Nanobody substitutions at the surface of a LuxR-type domain

The target is an HTH luxR-type domain-containing protein from Actinomycetes.

Target sequence: MDLVSDGLINDRDRWLIVMLARGYTTTKIAREMHLSRYTVAERISKLLVQFACSNRSQLVAYFYAHRLLHVGIWPPSVSDALG

Starting nanobody, numbered sequentially along its chain: EVQLVESGGGLVQPGRSLTLSCAASGFTSGVEVDGWYRQAPGKQRELVAAIFRESTYYIDSVRGRFTISRDNAKNSIYLQMNSLRPEDTALYYCARANVDVDLDTNKLYWGQGTQVTVSS

In silico complex, binder last:
């Protein structure tokens, strides 16, 4: 099982979390990522287990707390070199 | 009602083995990723092993000694713990992430834990 390491979260997982933070449903995320709803649910489930987050709200909060998302930008977006 | 019930903990000597079991019930649909966590006194709870279908994950300190497995017919998750060490002493929790594609629910459910004590 390829769990995302704390320091090496891939861009797809970051985009998934951005869309969760924007309030997207699993269906809308799947459509935006060109994935099945099942694949999206699988990725969310793996992230919940890896980071011991109780729900999507905690998962989003975790990503902000660790600066994996761009702090201070609305709507939520992928962070780093984009400023 | 969703339930995860752990069993199999106990007091064992270093070098011995234990098998932990987790019976899951009340889950109807959704994508399920299962894990075993442990929490030693005064420490944060840590993921030990995880399983999804045939894929498994282990932290380095247990790799090669612990084996996670799942019996889909019994809806049960197991942790085989071999070559136990005093530092493996902890309260062990089973957990299941369940994400329902139709209801858009995303939750990690916890059992109440089973104590493992490794001591001479």
């Amino acid at each position: 099982m390829d769990l995302v390491s704390d320091g090496l979260i891939n861009d797809r997982d970051r985009w998934l979390i951005v869309m969760l933070a924007r309030g997207y449903t699993t269906t809308k995320i799947a459509r935006e990522m060109h994935l099945s709803r099942y694949t999206v649910a699988e990725r969310i489930s793996k992230l919940l287990v890896q980071f011991a987050c109780s729900n999507r709200s905690q998962l989003v909060a975790y990503f902000y707390a660790h600066r994996l998302l761009h702090v201070g930008i609305w709507p939520p977006s992928v962070s780093d070199a984009l400023g | 009602e969703v339930q995860l019930v752990e069993s199999g903990g106990g007091l064992v000597q270093p070098g011995r083995s234990l098998t932990l079991s987790c019976a899951a019930s009340g889950f109807t649909s959704g994508v399920e990723v299962d894990g075993w966590y442990r929490q030693a006194p005064g420490k944060q709870r840590e993921l030990v092993a995880a399983i999804f279908r045939e894929s498994t994950y282990y932290i380095d300190s247990v790799r090669g000694r612990f084996t996670i497995s799942r019996d889909n017919a019994k809806n049960s998750i197991y942790l085989q713990m071999n070559s136990l060490r005093p530092e493996d002493t902890a309260l062990y929790y089973c957990a299941r992430a369940n994400v329902d594609v139709d209801l858009d629910t995303n939750k990690l459910y916890w059992g109440q834990g089973t104590q493992v004590t490794v001591s001479s």

None of these binders was made or assayed, so every structure and binding effect is a prediction.

Binder Ala50, in CDR2, only grazes target Val49. What does A50R do to the starting design?

Result: It is predicted to destabilize the complex greatly, so the start remains the incumbent, the design to beat. No reliable pose emerges, but arginine may be too bulky here.

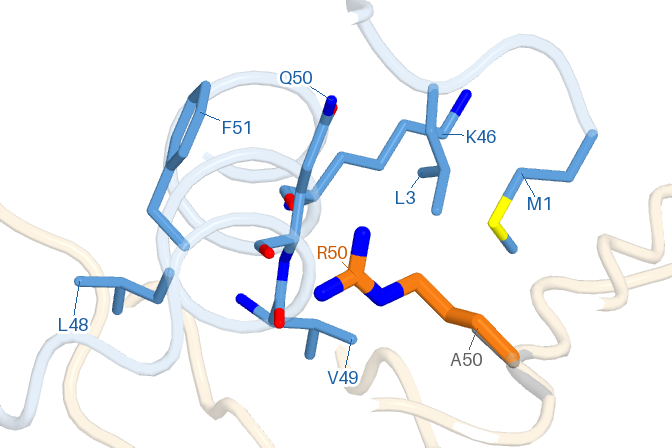
A50R overlaid on the earlier pose near target Lys46 and Val49, with the old side chain gray, the new one orange and target residues blue. Dashes in these pictures mark polar contacts in a single prediction; some don't hold up in repeat predictions, and the text doesn't count them.

In CDR3, binder Asp102 forms a salt bridge with target Arg37. How does D102F fare?

Result: Strong destabilization is predicted, and the incumbent stays. The binder's placement is uncertain, though a likely cost is that phenylalanine cannot balance the arginine's charge.

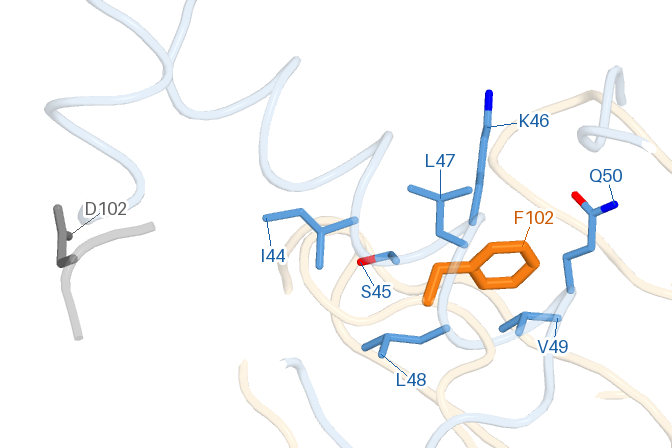
D102F overlaid on the earlier pose, with target Ile44 through Gln50.

Binder Leu108, in CDR3, rests against target Val49, Ala52, Cys53 and Ser54, sharing a backbone hydrogen bond with Ser54. What follows from L108S?

Result: The design is predicted to destabilize the complex severely and is dropped. Its contacts cannot be assigned reliably, but serine is probably too small and polar to replace leucine's packing.

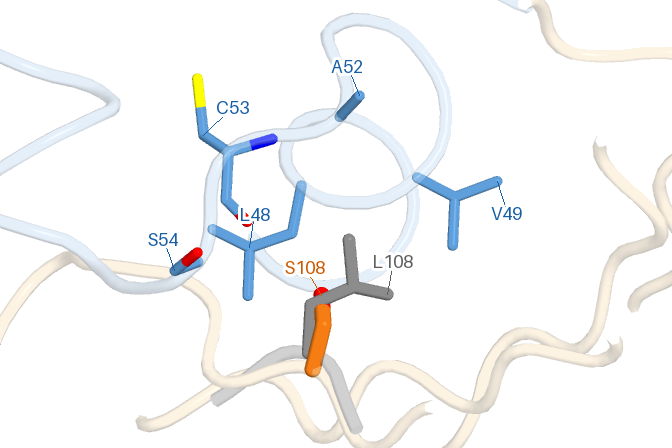
L108S overlaid on the earlier pose beside target Val49, Ala52, Cys53 and Ser54.

Binder Val99, in CDR3, touches Ala41, Ile44 and Ser45 on a target helix. What is the effect of V99I?

Result: This substitution is predicted to destabilize the complex, so valine stays. Although larger, isoleucine contacts only Ala41, suggesting that its extra carbon fits poorly against the helix.

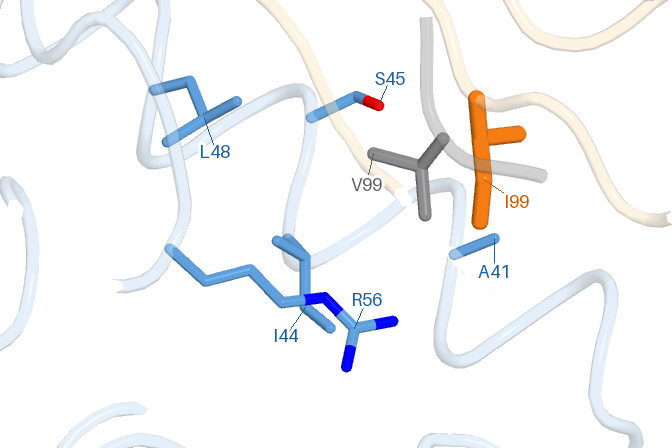
V99I beside target Ala41, Ile44 and Ser45.

What happens when L108N puts an amide in place of the binder leucine lying against target Val49 and the Ala52 to Ser54 loop?

Result: The complex is predicted to be destabilized, and the incumbent stands. Asn108 holds no lasting contact, and the binder shifts. Among other changes, binder Arg53 gains a salt bridge to target Glu42, while binder Tyr37 loses its hydrogen bond to the Val49 backbone. Leucine may therefore help anchor the pose.

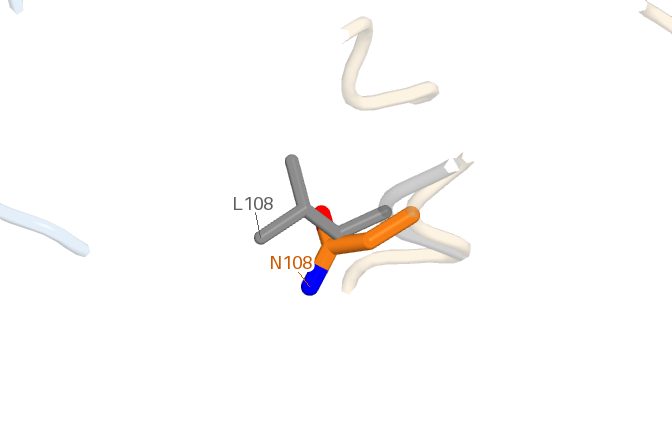
L108N with the old binder overlaid on the new pose and no target residue near enough to draw.

L108I swaps that same loop-facing leucine for its isomer. How does this design compare?

Result: It is predicted to destabilize the complex and is set aside. With no dependable pose, the reason is tentative, but side-chain shape seems to matter beyond hydrophobicity.

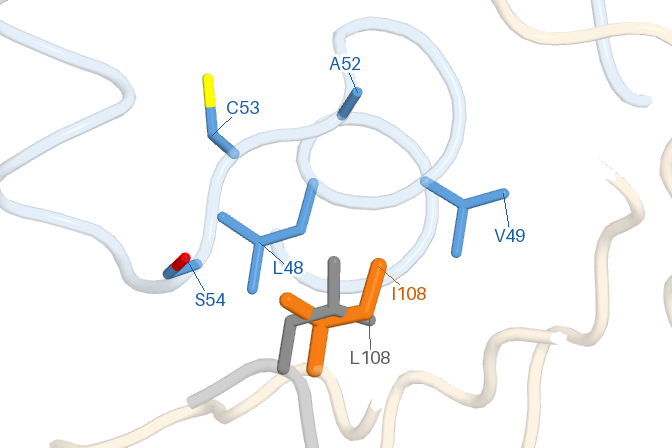
L108I near target Val49, Ala52, Cys53 and Ser54.

Binder Ser55, in CDR2, has no consistent contact with the target. What does S55K do?

Result: Predicted stability is essentially unchanged, and serine stays. Lysine reaches target Met1, but this touch at the chain's end apparently adds little.

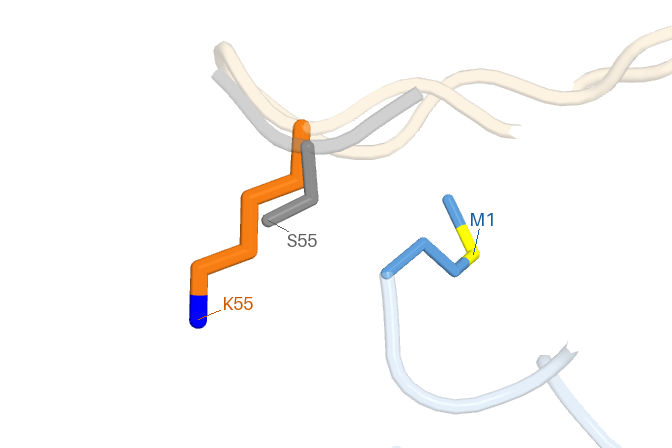
S55K beside target Met1.

How does L108Y fare, placing an aromatic ring where the binder's leucine meets target Val49 and Ala52 to Ser54?

Result: Tyrosine is predicted to destabilize the complex greatly and is not kept. The binder cannot be placed with confidence; the ring may be too large for this spot.

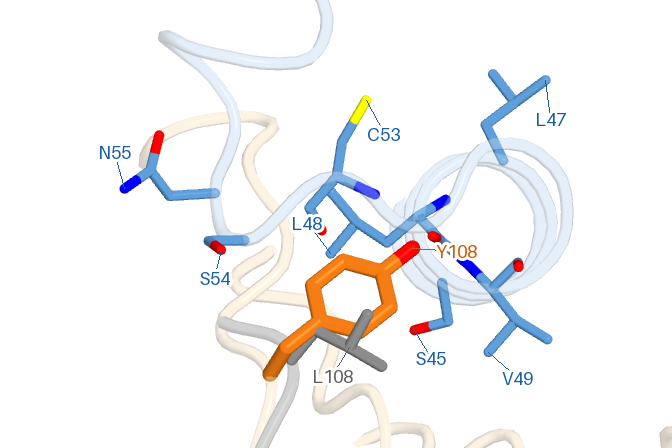
L108Y overlaid on the earlier pose near target Val49, Cys53 and Ser54.

V99T exchanges a methyl for a hydroxyl where binder Val99 meets target Ala41, Ile44 and Ser45. What is the outcome?

Result: The substitution is predicted to stabilize the complex, and this design becomes the incumbent. Thr99 keeps the Ala41 contact and hydrogen-bonds to Ser45, while binder Asn106 gains a hydrogen bond to target Arg56. Threonine probably suits the site by offering the serine a polar partner without added bulk.

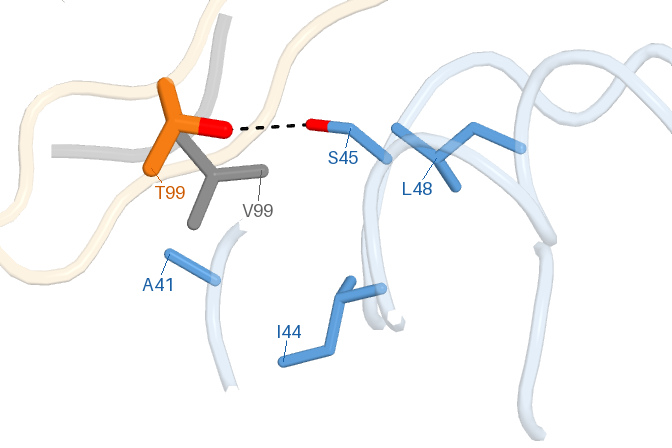
V99T beside target Ala41, Ile44 and Ser45.

In this incumbent, CDR3 residue Asn106 leans on target Ile44 and Arg56 and hydrogen-bonds to Ser45, Arg56 and the Ala41 backbone. What does N106T bring?

Result: It is predicted to leave stability about the same, so it is not adopted. Thr106 touches Ile44, Ser45 and Leu48 and still bonds to Arg56. Binder Leu103 gains contacts with target Thr26 and Arg37, but binder Val101 loses its packing and Asp102 its salt bridge. The gains and losses may cancel.

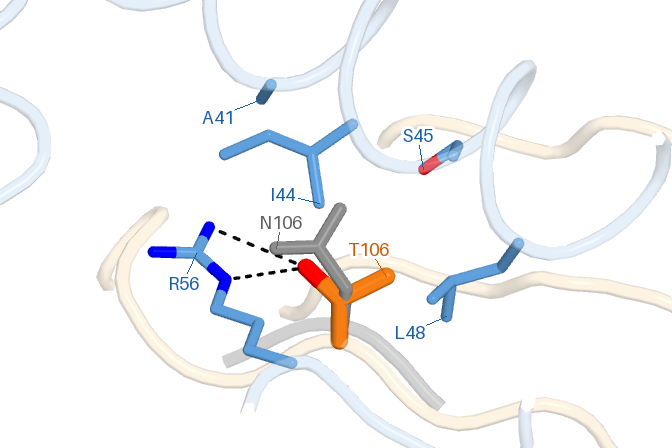
N106T among target Ile44, Ser45, Leu48 and Arg56.

With Thr99 present, binder Leu108 contacts target Ala52, Cys53 and Ser54 and retains its backbone bond. How does L108N behave in this setting?

Result: A large destabilization is predicted, so leucine remains. Asn108 merely brushes Ser54, and binder Tyr57 loses target Leu3. A new backbone hydrogen bond from binder Val101 to target Arg37 apparently cannot make up for the lost packing.

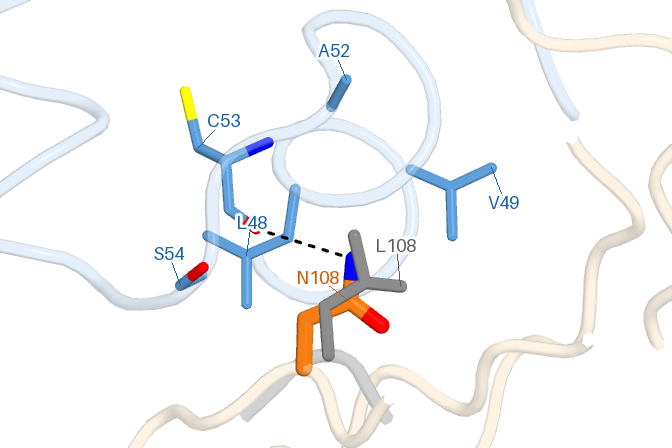
L108N near target Ala52, Cys53 and Ser54.

Binder Tyr57, in CDR2, lies against target Leu3 and Val4. What does Y57M change?

Result: The complex is predicted to be about as stable as before, and the incumbent is retained. Met57 makes no persistent contact, suggesting that the ring contributes little in this design.

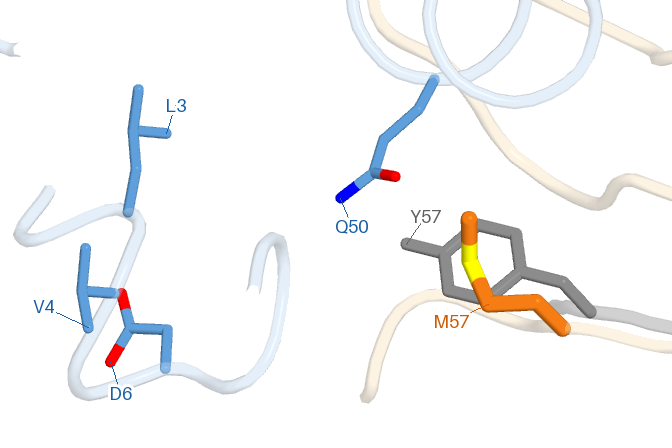
Y57M near target Leu3 and Val4.

What comes of L108H, which puts an imidazole where the binder's leucine meets target Ala52, Cys53 and Ser54?

Result: Histidine is predicted to destabilize the complex sharply and is discarded. It touches all three residues, but a hydrogen bond to the Cys53 backbone replaces the backbone pairing with Ser54. Losing that pairing may matter, though the contacts do not fully explain so large an effect.

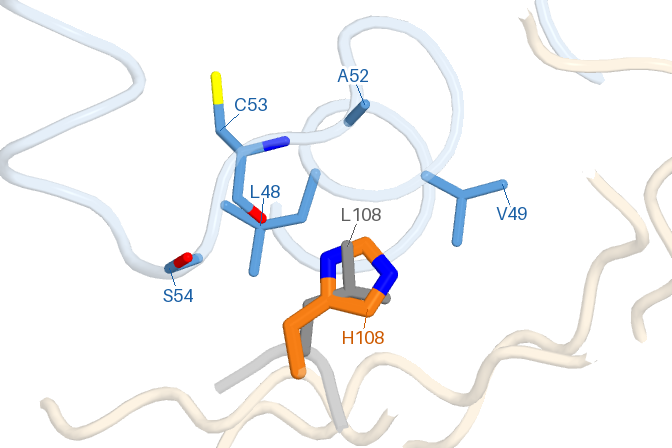
L108H beside target Ala52, Cys53 and Ser54.

Binder Asn98, in CDR3, makes only glancing contact with target Ser45. How does N98I compare with the incumbent?

Result: It is predicted to stabilize the complex and is carried forward with Thr99. Ile98 still hardly reaches Ser45, so direct contact does not explain the gain. Elsewhere, binder Ser55 and Tyr57 now meet target Met1, and binder Trp110 meets target Ala52, perhaps because the nanobody settles differently.

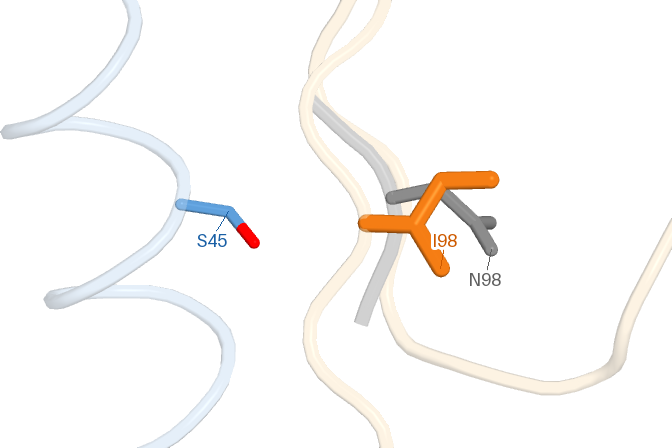
N98I near target Ser45.

Binder Tyr57 now rests on target Met1 and Leu3. What does Y57V do?

Result: Valine is predicted to destabilize the complex, so tyrosine stays. Val57 has no regular target partner and binder Ser55 loses Met1, while target Tyr38 trades binder Val101 for Val31 and Arg53. Since methionine was tolerated earlier, either valine's short, branched shape fits poorly or the ring matters more once it engages Met1.

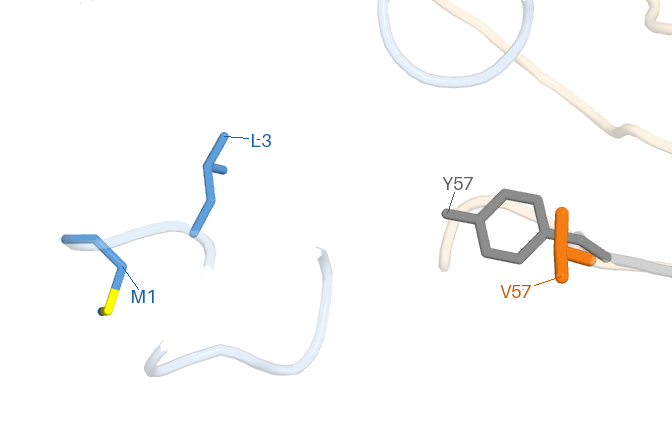
Y57V near target Met1 and Leu3.

Binder Thr99 touches target Ala41 and hydrogen-bonds to Ser45 through both backbone and side chain. What happens when T99V restores valine next to Ile98?

Result: The reversal is predicted to destabilize the complex, and threonine is kept. Valine contacts Ala41, Ile44 and Ser45 but makes neither hydrogen bond, supporting the idea that polar pairing outweighs extra packing here.

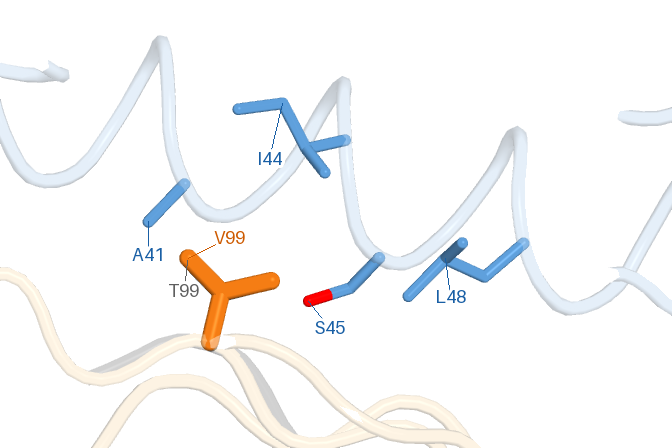
T99V beside target Ala41, Ile44 and Ser45.

Binder Asn106 sits against target Ile44 and Arg56 in the incumbent. What is the effect of N106S?

Result: Serine is predicted to stabilize the complex, making this design the incumbent. Ser106 gives up Ile44 but both touches and hydrogen-bonds to Arg56. Threonine also made that bond, without benefit, so serine's advantage may be its smaller size, which leaves the Val101 and Asp102 contacts intact.

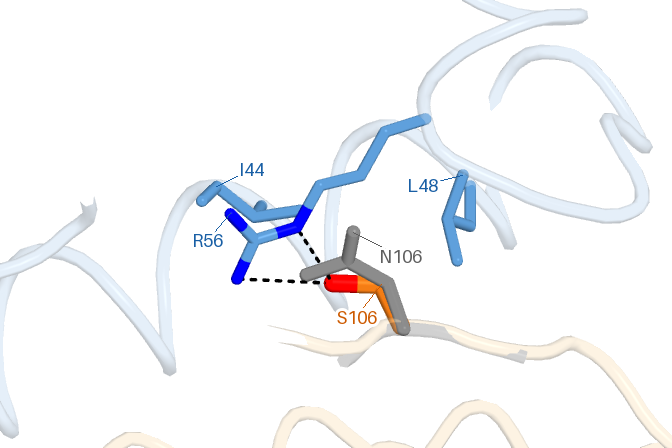
N106S near target Ile44, Leu48 and Arg56.

The best design overall carries N98I/V99T/N106S. Together these are predicted to stabilize the complex greatly relative to the start, and the interface is modelled with confidence.

Final sequence: EVQLVESGGGLVQPGRSLTLSCAASGFTSGVEVDGWYRQAPGKQRELVAAIFRESTYYIDSVRGRFTISRDNAKNSIYLQMNSLRPEDTALYYCARAITDVDLDTSKLYWGQGTQVTVSS

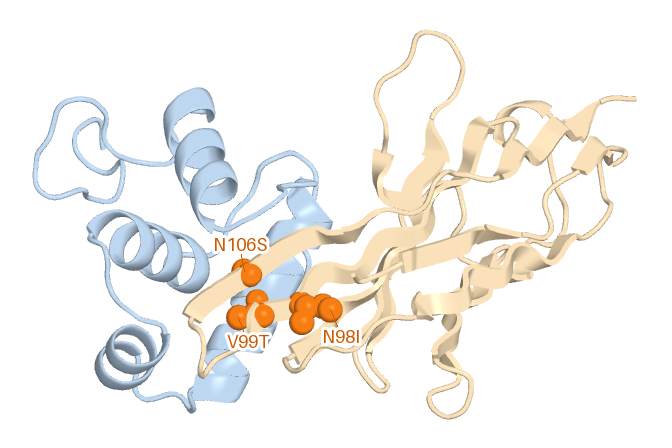
The whole final complex, with the target pale blue, the binder pale orange and the N98I/V99T/N106S side chains as orange spheres.

Against this target, the predictions favor a binder whose CDR3 combines close packing with compact polar groups. They prefer leucine at 108 against the target's Ala52 to Ser54 loop, threonine at 99 to pair with Ser45, serine at 106 to pair with Arg56, and isoleucine over asparagine at 98, probably for indirect reasons. The binder's acidic Asp102 and Asp104 meet target Arg37 and Arg56. Binder Val31, Val33, Tyr37, Leu47, Phe52 and Ala97 cover the target helix from Ala41 to Val49, though neither they nor Asp104 were varied.

The predictions argue against replacing binder Leu108, even with isoleucine, and against arginine at 50, phenylalanine at 102, valine at 57, and valine or isoleucine at 99.